User: A lone arginine stands on a helix at this site, among mostly small or uncharged residues. The target is a MurR/RpiR family transcriptional regulator from Azospirillum, possibly just one domain, and the binder is a nanobody.

Target: MRNNLSAESVDRAADLLAGARRIEFYGSGNSGTVAQDIQRRFFRLGIPTVAYSDAHVYFVSALSLAPGDAVVAVSSSGGTRDMLEAVQNALSSGAAVVAITRSGSPLAQLATVSLLADVAEDFDIHSPMTSRISHLVLGDILSIAVALRKGDALRERLERHKQALSRHPREQ

Starting nanobody: EVQLVESGGGLVQAGGSLRLSCVASGITDDSPQYAWYRQPPGNERDWVATIKEEITFYADSVKGRFTVSRDNAKNTLYLQMNSLEPEDTATYYCWDVYNKIWGQGTLVTVSS

In silico complex, binder last:
Amino acid sequence: MRNNLSAESVDRAADLLAGARRIEFYGSGNSGTVAQDIQRRFFRLGIPTVAYSDAHVYFVSALSLAPGDAVVAVSSSGGTRDMLEAVQNALSSGAAVVAITRSGSPLAQLATVSLLADVAEDFDIHSPMTSRISHLVLGDILSIAVALRKGDALRERLERHKQALSRHPREQ
Amino acid sequence: EVQLVESGGGLVQAGGSLRLSCVASGITDDSPQYAWYRQPPGNERDWVATIKEEITFYADSVKGRFTVSRDNAKNTLYLQMNSLEPEDTATYYCWDVYNKIWGQGTLVTVSS
Repeated sequence: MRNNLSAESVDRAADLLAGARRIEFYGSGNSGTVAQDIQRRFFRLGIPTVAYSDAHVYFVSALSLAPGDAVVAVSSSGGTRDMLEAVQNALSSGAAVVAITRSGSPLAQLATVSLLADVAEDFDIHSPMTSRISHLVLGDILSIAVALRKGDALRERLERHKQALSRHPREQ
Repeated sequence: EVQLVESGGGLVQAGGSLRLSCVASGITDDSPQYAWYRQPPGNERDWVATIKEEITFYADSVKGRFTVSRDNAKNTLYLQMNSLEPEDTATYYCWDVYNKIWGQGTLVTVSS
């Protein structure tokens, strides 16, 4: 029995993202909403991030990436042409790609590291929303893993910001 | 300390072949993905090929002529380049995607 998510894959994805110069989150349709929600969880982590849910936009944006950048690609099927082309563009620009998708998909094979979210086929047949929930949970796990890698440095930086704001009381 | 060192570049006539090597040293983590890039004179670095474990991907310009492979026992990445053309003239770099390390580069010159 395997749920196809491994601690090693999460660790590898978190290493890639924690050291990234910039992270772009891609997804279309329902996966676009998921990509935006996951991107929001990275808000506090000190890495420039953006989410794109329009395939024309993320296709073009991927061409402007560079080595050291990263993409998080969210796709339930992992087989859509637009996503595969955008990921190819990202790889050709030197970026790393973390996929959140189903095992055995073309996207899972193409990506640098994949977080695989397979649900029992009975659940997928009866509730496509189950894949979206699984992807959101993976996004939470990933954001926590990245936060832990930034660790004491991130905590210290956030505390300095709170102290600085507290030391500048508003004038009356 | 992790280093990537490319070798095998040189001067070759059009239609010829070269095999580039990239030796990784000091690596404590297995990288799941390596790539070859090339920088033609006066141009930006272009992607050539990627290997993820045993799965390979190629730029259209080199597909069918170049083959990327990896020998895990020697910690070495290879690029076999066949049917070389003058447009293949470039400095070739290996890139460790996971550890984010570039090699120093090896120059390939293809003469007509």

How should I read the trials?

Model: Every structure and outcome here is a prediction, with no measured affinity behind it. Each mutation is made on the incumbent, the best design so far, and compared with it. Numbering is sequential along each chain, not an antibody scheme.

User: What does Asp30Asn do in CDR1? The aspartate has a backbone hydrogen bond with target Arg12.

Model: The predicted effect is neutral, so the starting design stays. Asn30 keeps no steady contact, suggesting that the bond and the charge contribute little.

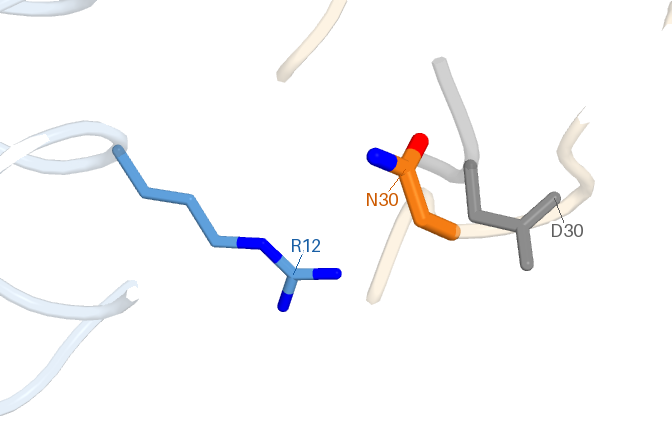
Asp30Asn near target Arg12, with the old side chain gray, the new one orange and target residues blue. Throughout, dashed lines are the polar contacts of just the one model drawn; only those that persist from model to model count as bonds in the text.

User: In CDR3, Tyr98 lies against target Arg12, Asp15 and Leu16 and hydrogen-bonds to Asp15. What about Tyr98Thr?

Model: That is a large predicted loss, and no reliable binding arrangement emerges. Threonine keeps a hydroxyl but is probably too short to span those helix residues.

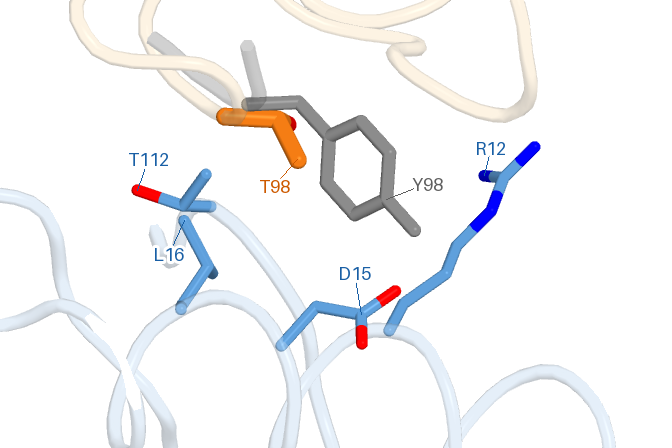
Tyr98Thr laid onto the earlier pose, with target Arg12, Asp15, Leu16 and Thr112.

User: And Gln33Thr? This CDR1 glutamine touches and hydrogen-bonds to target Thr112.

Model: It comes out far behind in the prediction. The nanobody finds no convincing placement, perhaps because a short, branched side chain cannot reach Thr112.

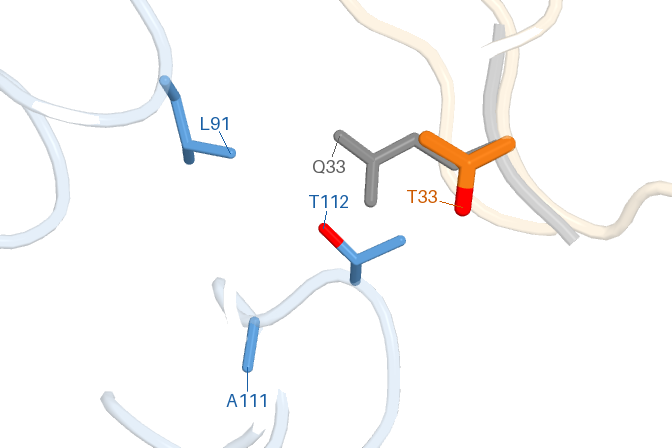
Gln33Thr laid onto the earlier pose, with target Leu91, Ala111 and Thr112.

User: Lys100 in CDR3 hydrogen-bonds to the backbone of target Leu16. How does Lys100Arg fare?

Model: It is computed to be favorable and becomes the incumbent. Arg100 rests against target Gly19, where the lack of a side chain may leave room for its flat guanidinium group. Elsewhere, binder Pro32 meets Thr112, Phe57 meets Gln88, and Trp95 hydrogen-bonds to the Gly94 backbone, while Gln33 loses its packing on Thr112.

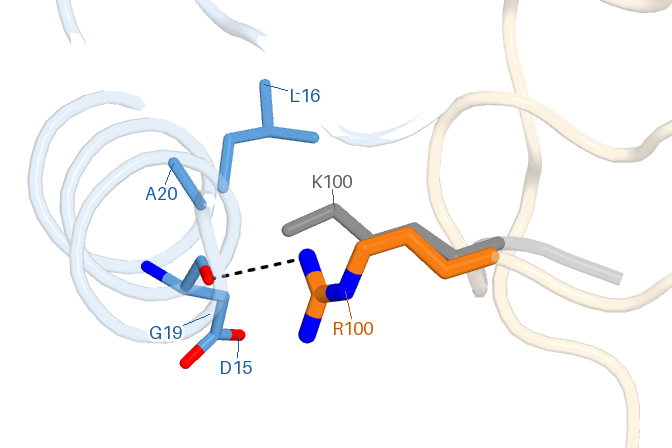
Lys100Arg with target Asp15, Leu16, Gly19 and Ala20.

User: What if Arg100Phe replaces that arginine on target Gly19?

Model: The variant is expected to be a much weaker binder, with no dependable pose. A ring is also flat, but lacks the charge and hydrogen-bond donors that lysine and arginine share, which may be what matters.

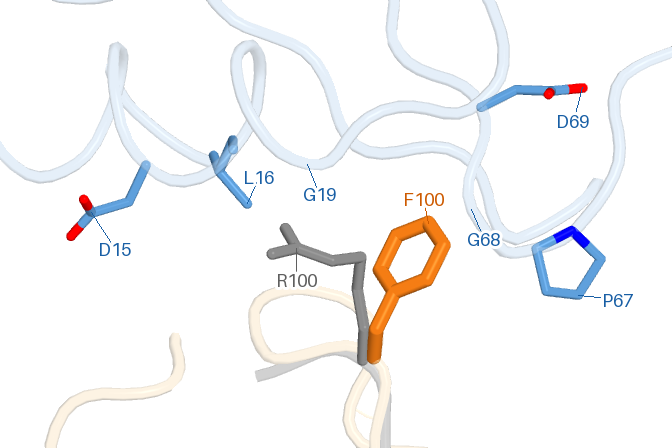
Arg100Phe laid onto the earlier pose, with target Asp15, Leu16, Gly19 and Pro67.

User: Phe57 in CDR2 contacts target Gln88, Leu91 and Leu110. What happens with Phe57Tyr?

Model: The predicted effect is negative. Tyr57 keeps Gln88 and Leu110 but loses Leu91, so the added hydroxyl may suit this leucine-rich patch poorly.

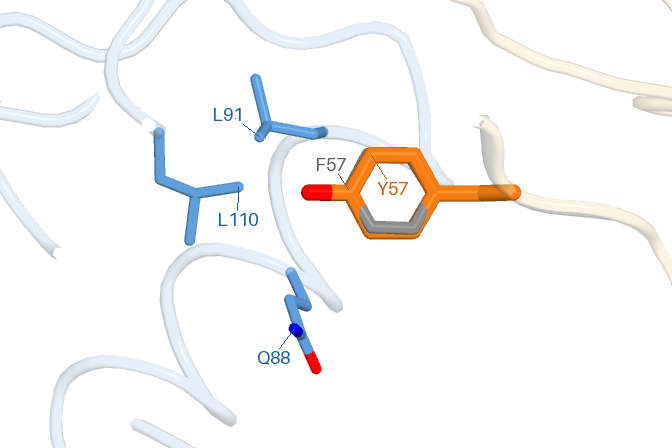
Phe57Tyr with target Gln88, Leu91 and Leu110.

User: Asp30 still has its backbone hydrogen bond with target Arg12. What of Asp30Glu?

Model: It comes out about level in the prediction and is not kept. Glu30 preserves the bond, and binder Pro32 gains contact with Arg12. The position seems tolerant of similar polar residues.

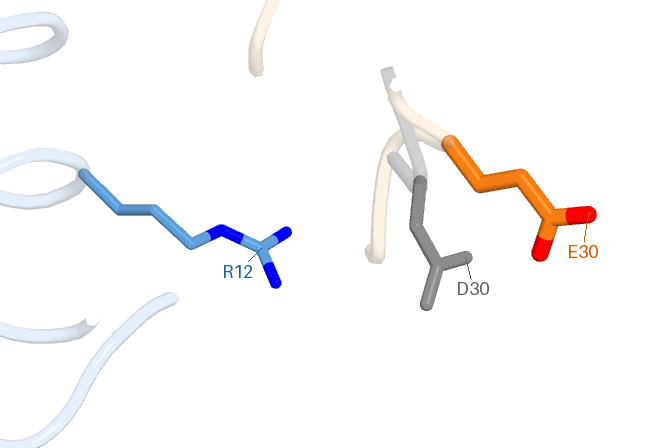
Asp30Glu with target Arg12.

User: Next is Tyr98Asp, where the tyrosine leans on target Arg12 and Leu16 and hydrogen-bonds to Asp15.

Model: This is computed to be strongly unfavorable, and the complex is no longer modelled with confidence. Aspartate might pair with Arg12, but also brings like charge near Asp15. As with threonine, losing the ring is a likely cause.

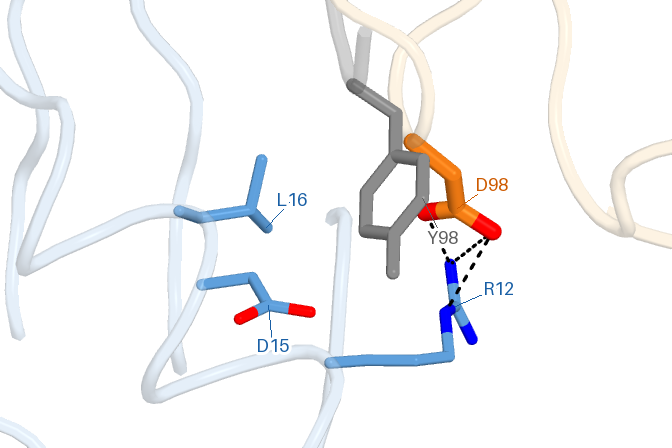
Tyr98Asp with target Arg12, Asp15 and Leu16.

User: How about Arg100Val, at the contact with target Gly19?

Model: The prediction puts it far behind, without a settled pose. Valine is short and nonpolar, so it presumably offers neither the reach nor the polar tip.

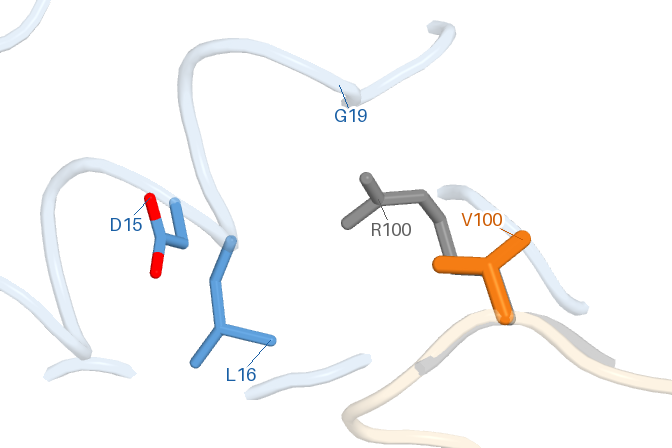
Arg100Val laid onto the earlier pose, with target Asp15, Leu16 and Gly19.

User: Val97 in CDR3 touches Ala96 on a target strand. What does Val97Leu give?

Model: It gives a large predicted loss, and no trustworthy pose. The contacts do not explain why so modest a change costs so much, though leucine's shape may fit badly.

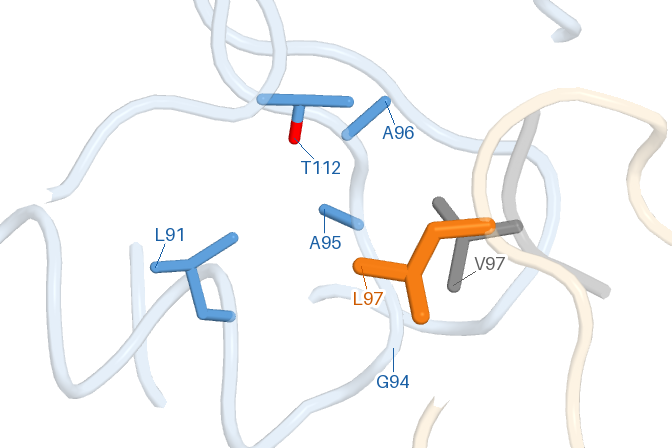
Val97Leu with target Leu91, Gly94, Ala95, Ala96 and Thr112.

User: Gln33 now only hydrogen-bonds to target Thr112. What about Gln33Met?

Model: It comes out ahead in the prediction and is carried forward. Met33 nestles against target Leu91 and Thr112. Binder Pro32 gains Arg12, while Lys52 leaves Thr112 for Gln109 and a hydrogen bond to the Ala108 backbone. Given the threonine result, a long, flexible side chain seems to matter more than the glutamine's hydrogen bond.

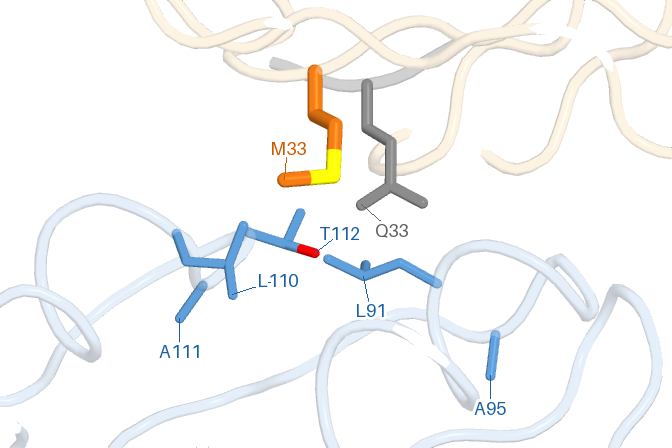
Gln33Met with target Leu91, Ala95, Leu110, Ala111 and Thr112.

User: Trp95 in CDR3 sits against target Pro67 and hydrogen-bonds to the Gly94 backbone. And with Trp95Leu?

Model: The predicted effect is strongly negative. The nanobody adopts a different pose, with Leu95 on target Ile144, outside the original site. Tryptophan's broad ring and its hydrogen-bond donor probably help anchor the original arrangement, and leucine has neither.

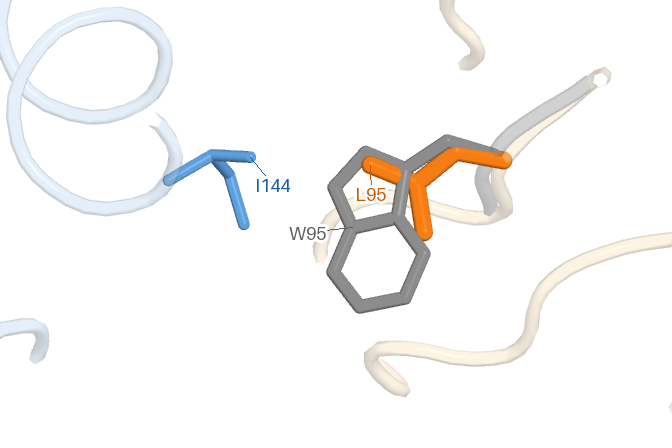
Trp95Leu with target Ile144, the old binder laid onto the new pose.

User: What does Arg100Leu do, with the arginine still against target Gly19?

Model: A much weaker binder is expected, and its placement is uncertain. Leucine is longer than valine, yet evidently no substitute, which again points to the charged, hydrogen-bonding tip.

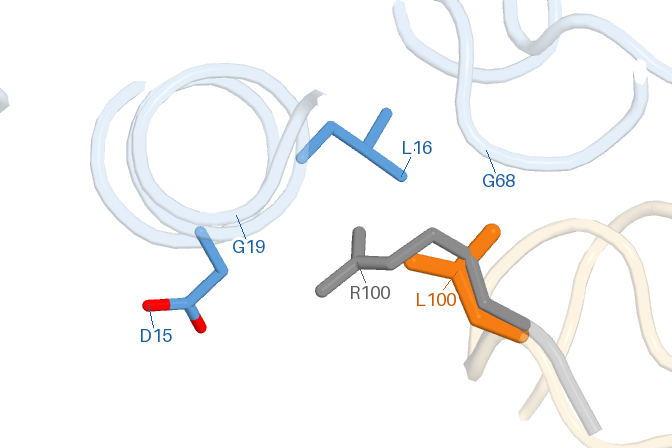
Arg100Leu laid onto the earlier pose, with target Asp15, Leu16, Gly19 and Gly68.

User: And Val97Tyr, replacing the valine that touches target Ala96?

Model: It is a large predicted gain and the new incumbent. Tyr97 spreads over target Leu91, Gly94, Ala95 and Ala96 and hydrogen-bonds to the Leu91 backbone. Those small residues probably leave room for a ring and expose backbone to its hydroxyl.

Elsewhere, binder Asp29 forms a salt bridge with Arg12, and Ile55 reaches Leu110. Binder Asp30 and Pro32 let go of Arg12, and Lys52 loses its bond to Ala108.

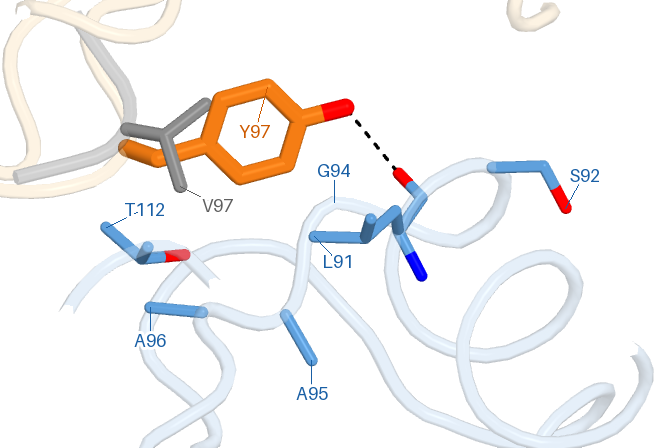
Val97Tyr with target Leu91, Ser92, Gly94, Ala95, Ala96 and Thr112.

User: With Tyr97 covering that patch and bonded to target Leu91, how does Tyr97Ser do?

Model: It falls far behind in the prediction. The pose changes, and Ser97 hydrogen-bonds to target Arg41 and Asp140 instead. A hydroxyl on so short a side chain apparently cannot hold the original site.

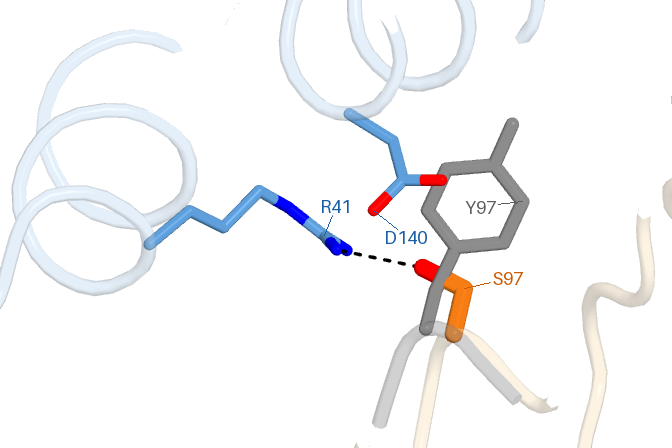
Tyr97Ser with target Arg41 and Asp140, the old binder laid onto the new pose.

User: What about Tyr97Phe, at those same contacts with target Leu91, Gly94, Ala95 and Ala96?

Model: It is computed to be highly unfavorable. Phe97 touches all of them but lacks the hydrogen bond to Leu91, while binder Tyr98 gains Asp15 and loses Val113. Since only the hydroxyl is removed, that bond looks important. Taken with serine, this suggests that ring and hydroxyl are needed together.

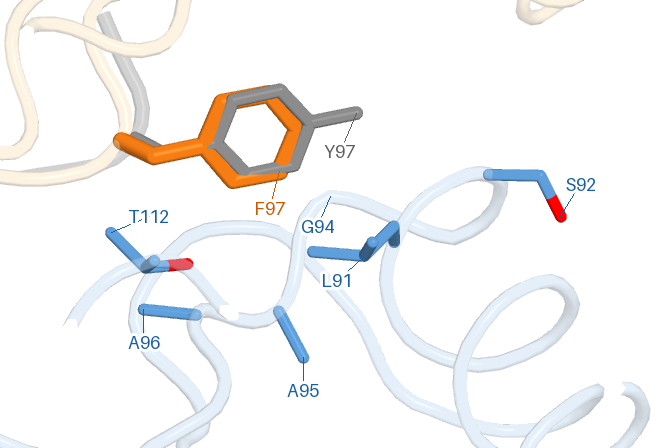
Tyr97Phe with target Leu91, Ser92, Gly94, Ala95, Ala96 and Thr112.

User: Arg100 now hydrogen-bonds to the target's Leu16 backbone and touches Gly19 and Gly68. What follows from Arg100Pro?

Model: A large predicted loss follows. Pro100 has no lasting target contact, and binder Asp29 loses its salt bridge with Arg12, although Phe57 regains Leu110. Proline cannot donate a hydrogen bond and may also distort the loop.

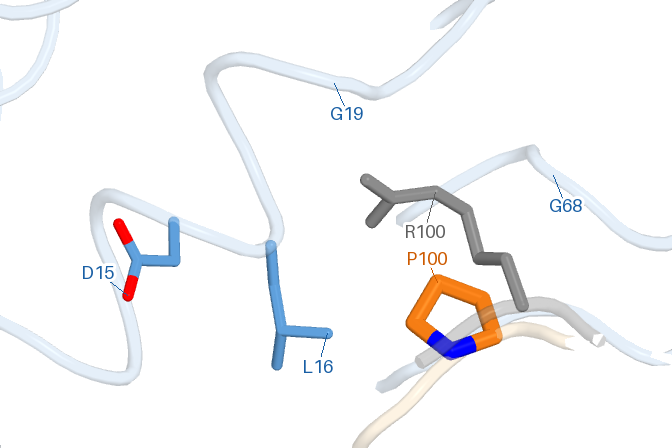
Arg100Pro with target Asp15, Leu16, Gly19 and Gly68.

User: Which design is best overall?

Model: The one carrying Lys100Arg, Gln33Met and Val97Tyr. It is expected to be a much stronger binder than the start, and its interface is modelled with confidence.

Final nanobody: EVQLVESGGGLVQAGGSLRLSCVASGITDDSPMYAWYRQPPGNERDWVATIKEEITFYADSVKGRFTVSRDNAKNTLYLQMNSLEPEDTATYYCWDYYNRIWGQGTLVTVSS

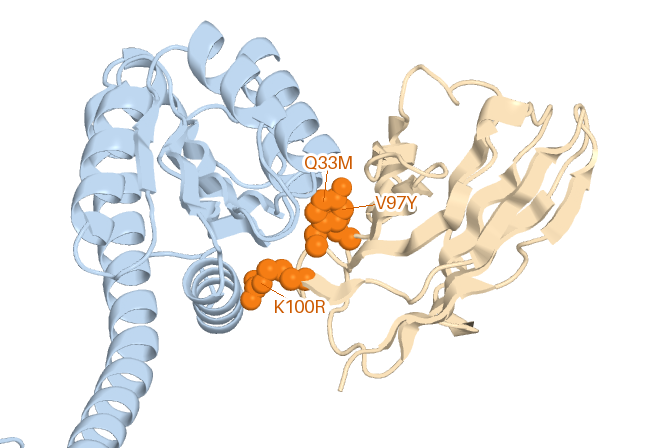
The final complex, with the target pale blue, the binder pale orange and side chains that differ from the start as orange spheres.

User: What does this target want from a binder?

Model: The predictions favor a CDR3 that combines large side chains with hydrogen bonds to the target's backbone. That means Trp95 at target Pro67 and Gly94, Tyr97 bonded to Leu91, and a long, basic residue at 100, preferably arginine, at Leu16 and Gly19. Tyr98 adds a ring across Arg12, Leu16 and Val113.

Beside target Leu91, they favor flexible, nonpolar methionine at binder position 33 and phenylalanine over tyrosine at 57. Position 30 accepts asparagine or glutamate. Binder Asp29, Lys52, Ile55 and the framework's Tyr37, Trp47 and Trp102 also make contact, but are untested.

The predictions disfavor nonpolar residues at 100, smaller ones at 95 and 98, threonine at 33, and leucine, serine or phenylalanine at 97.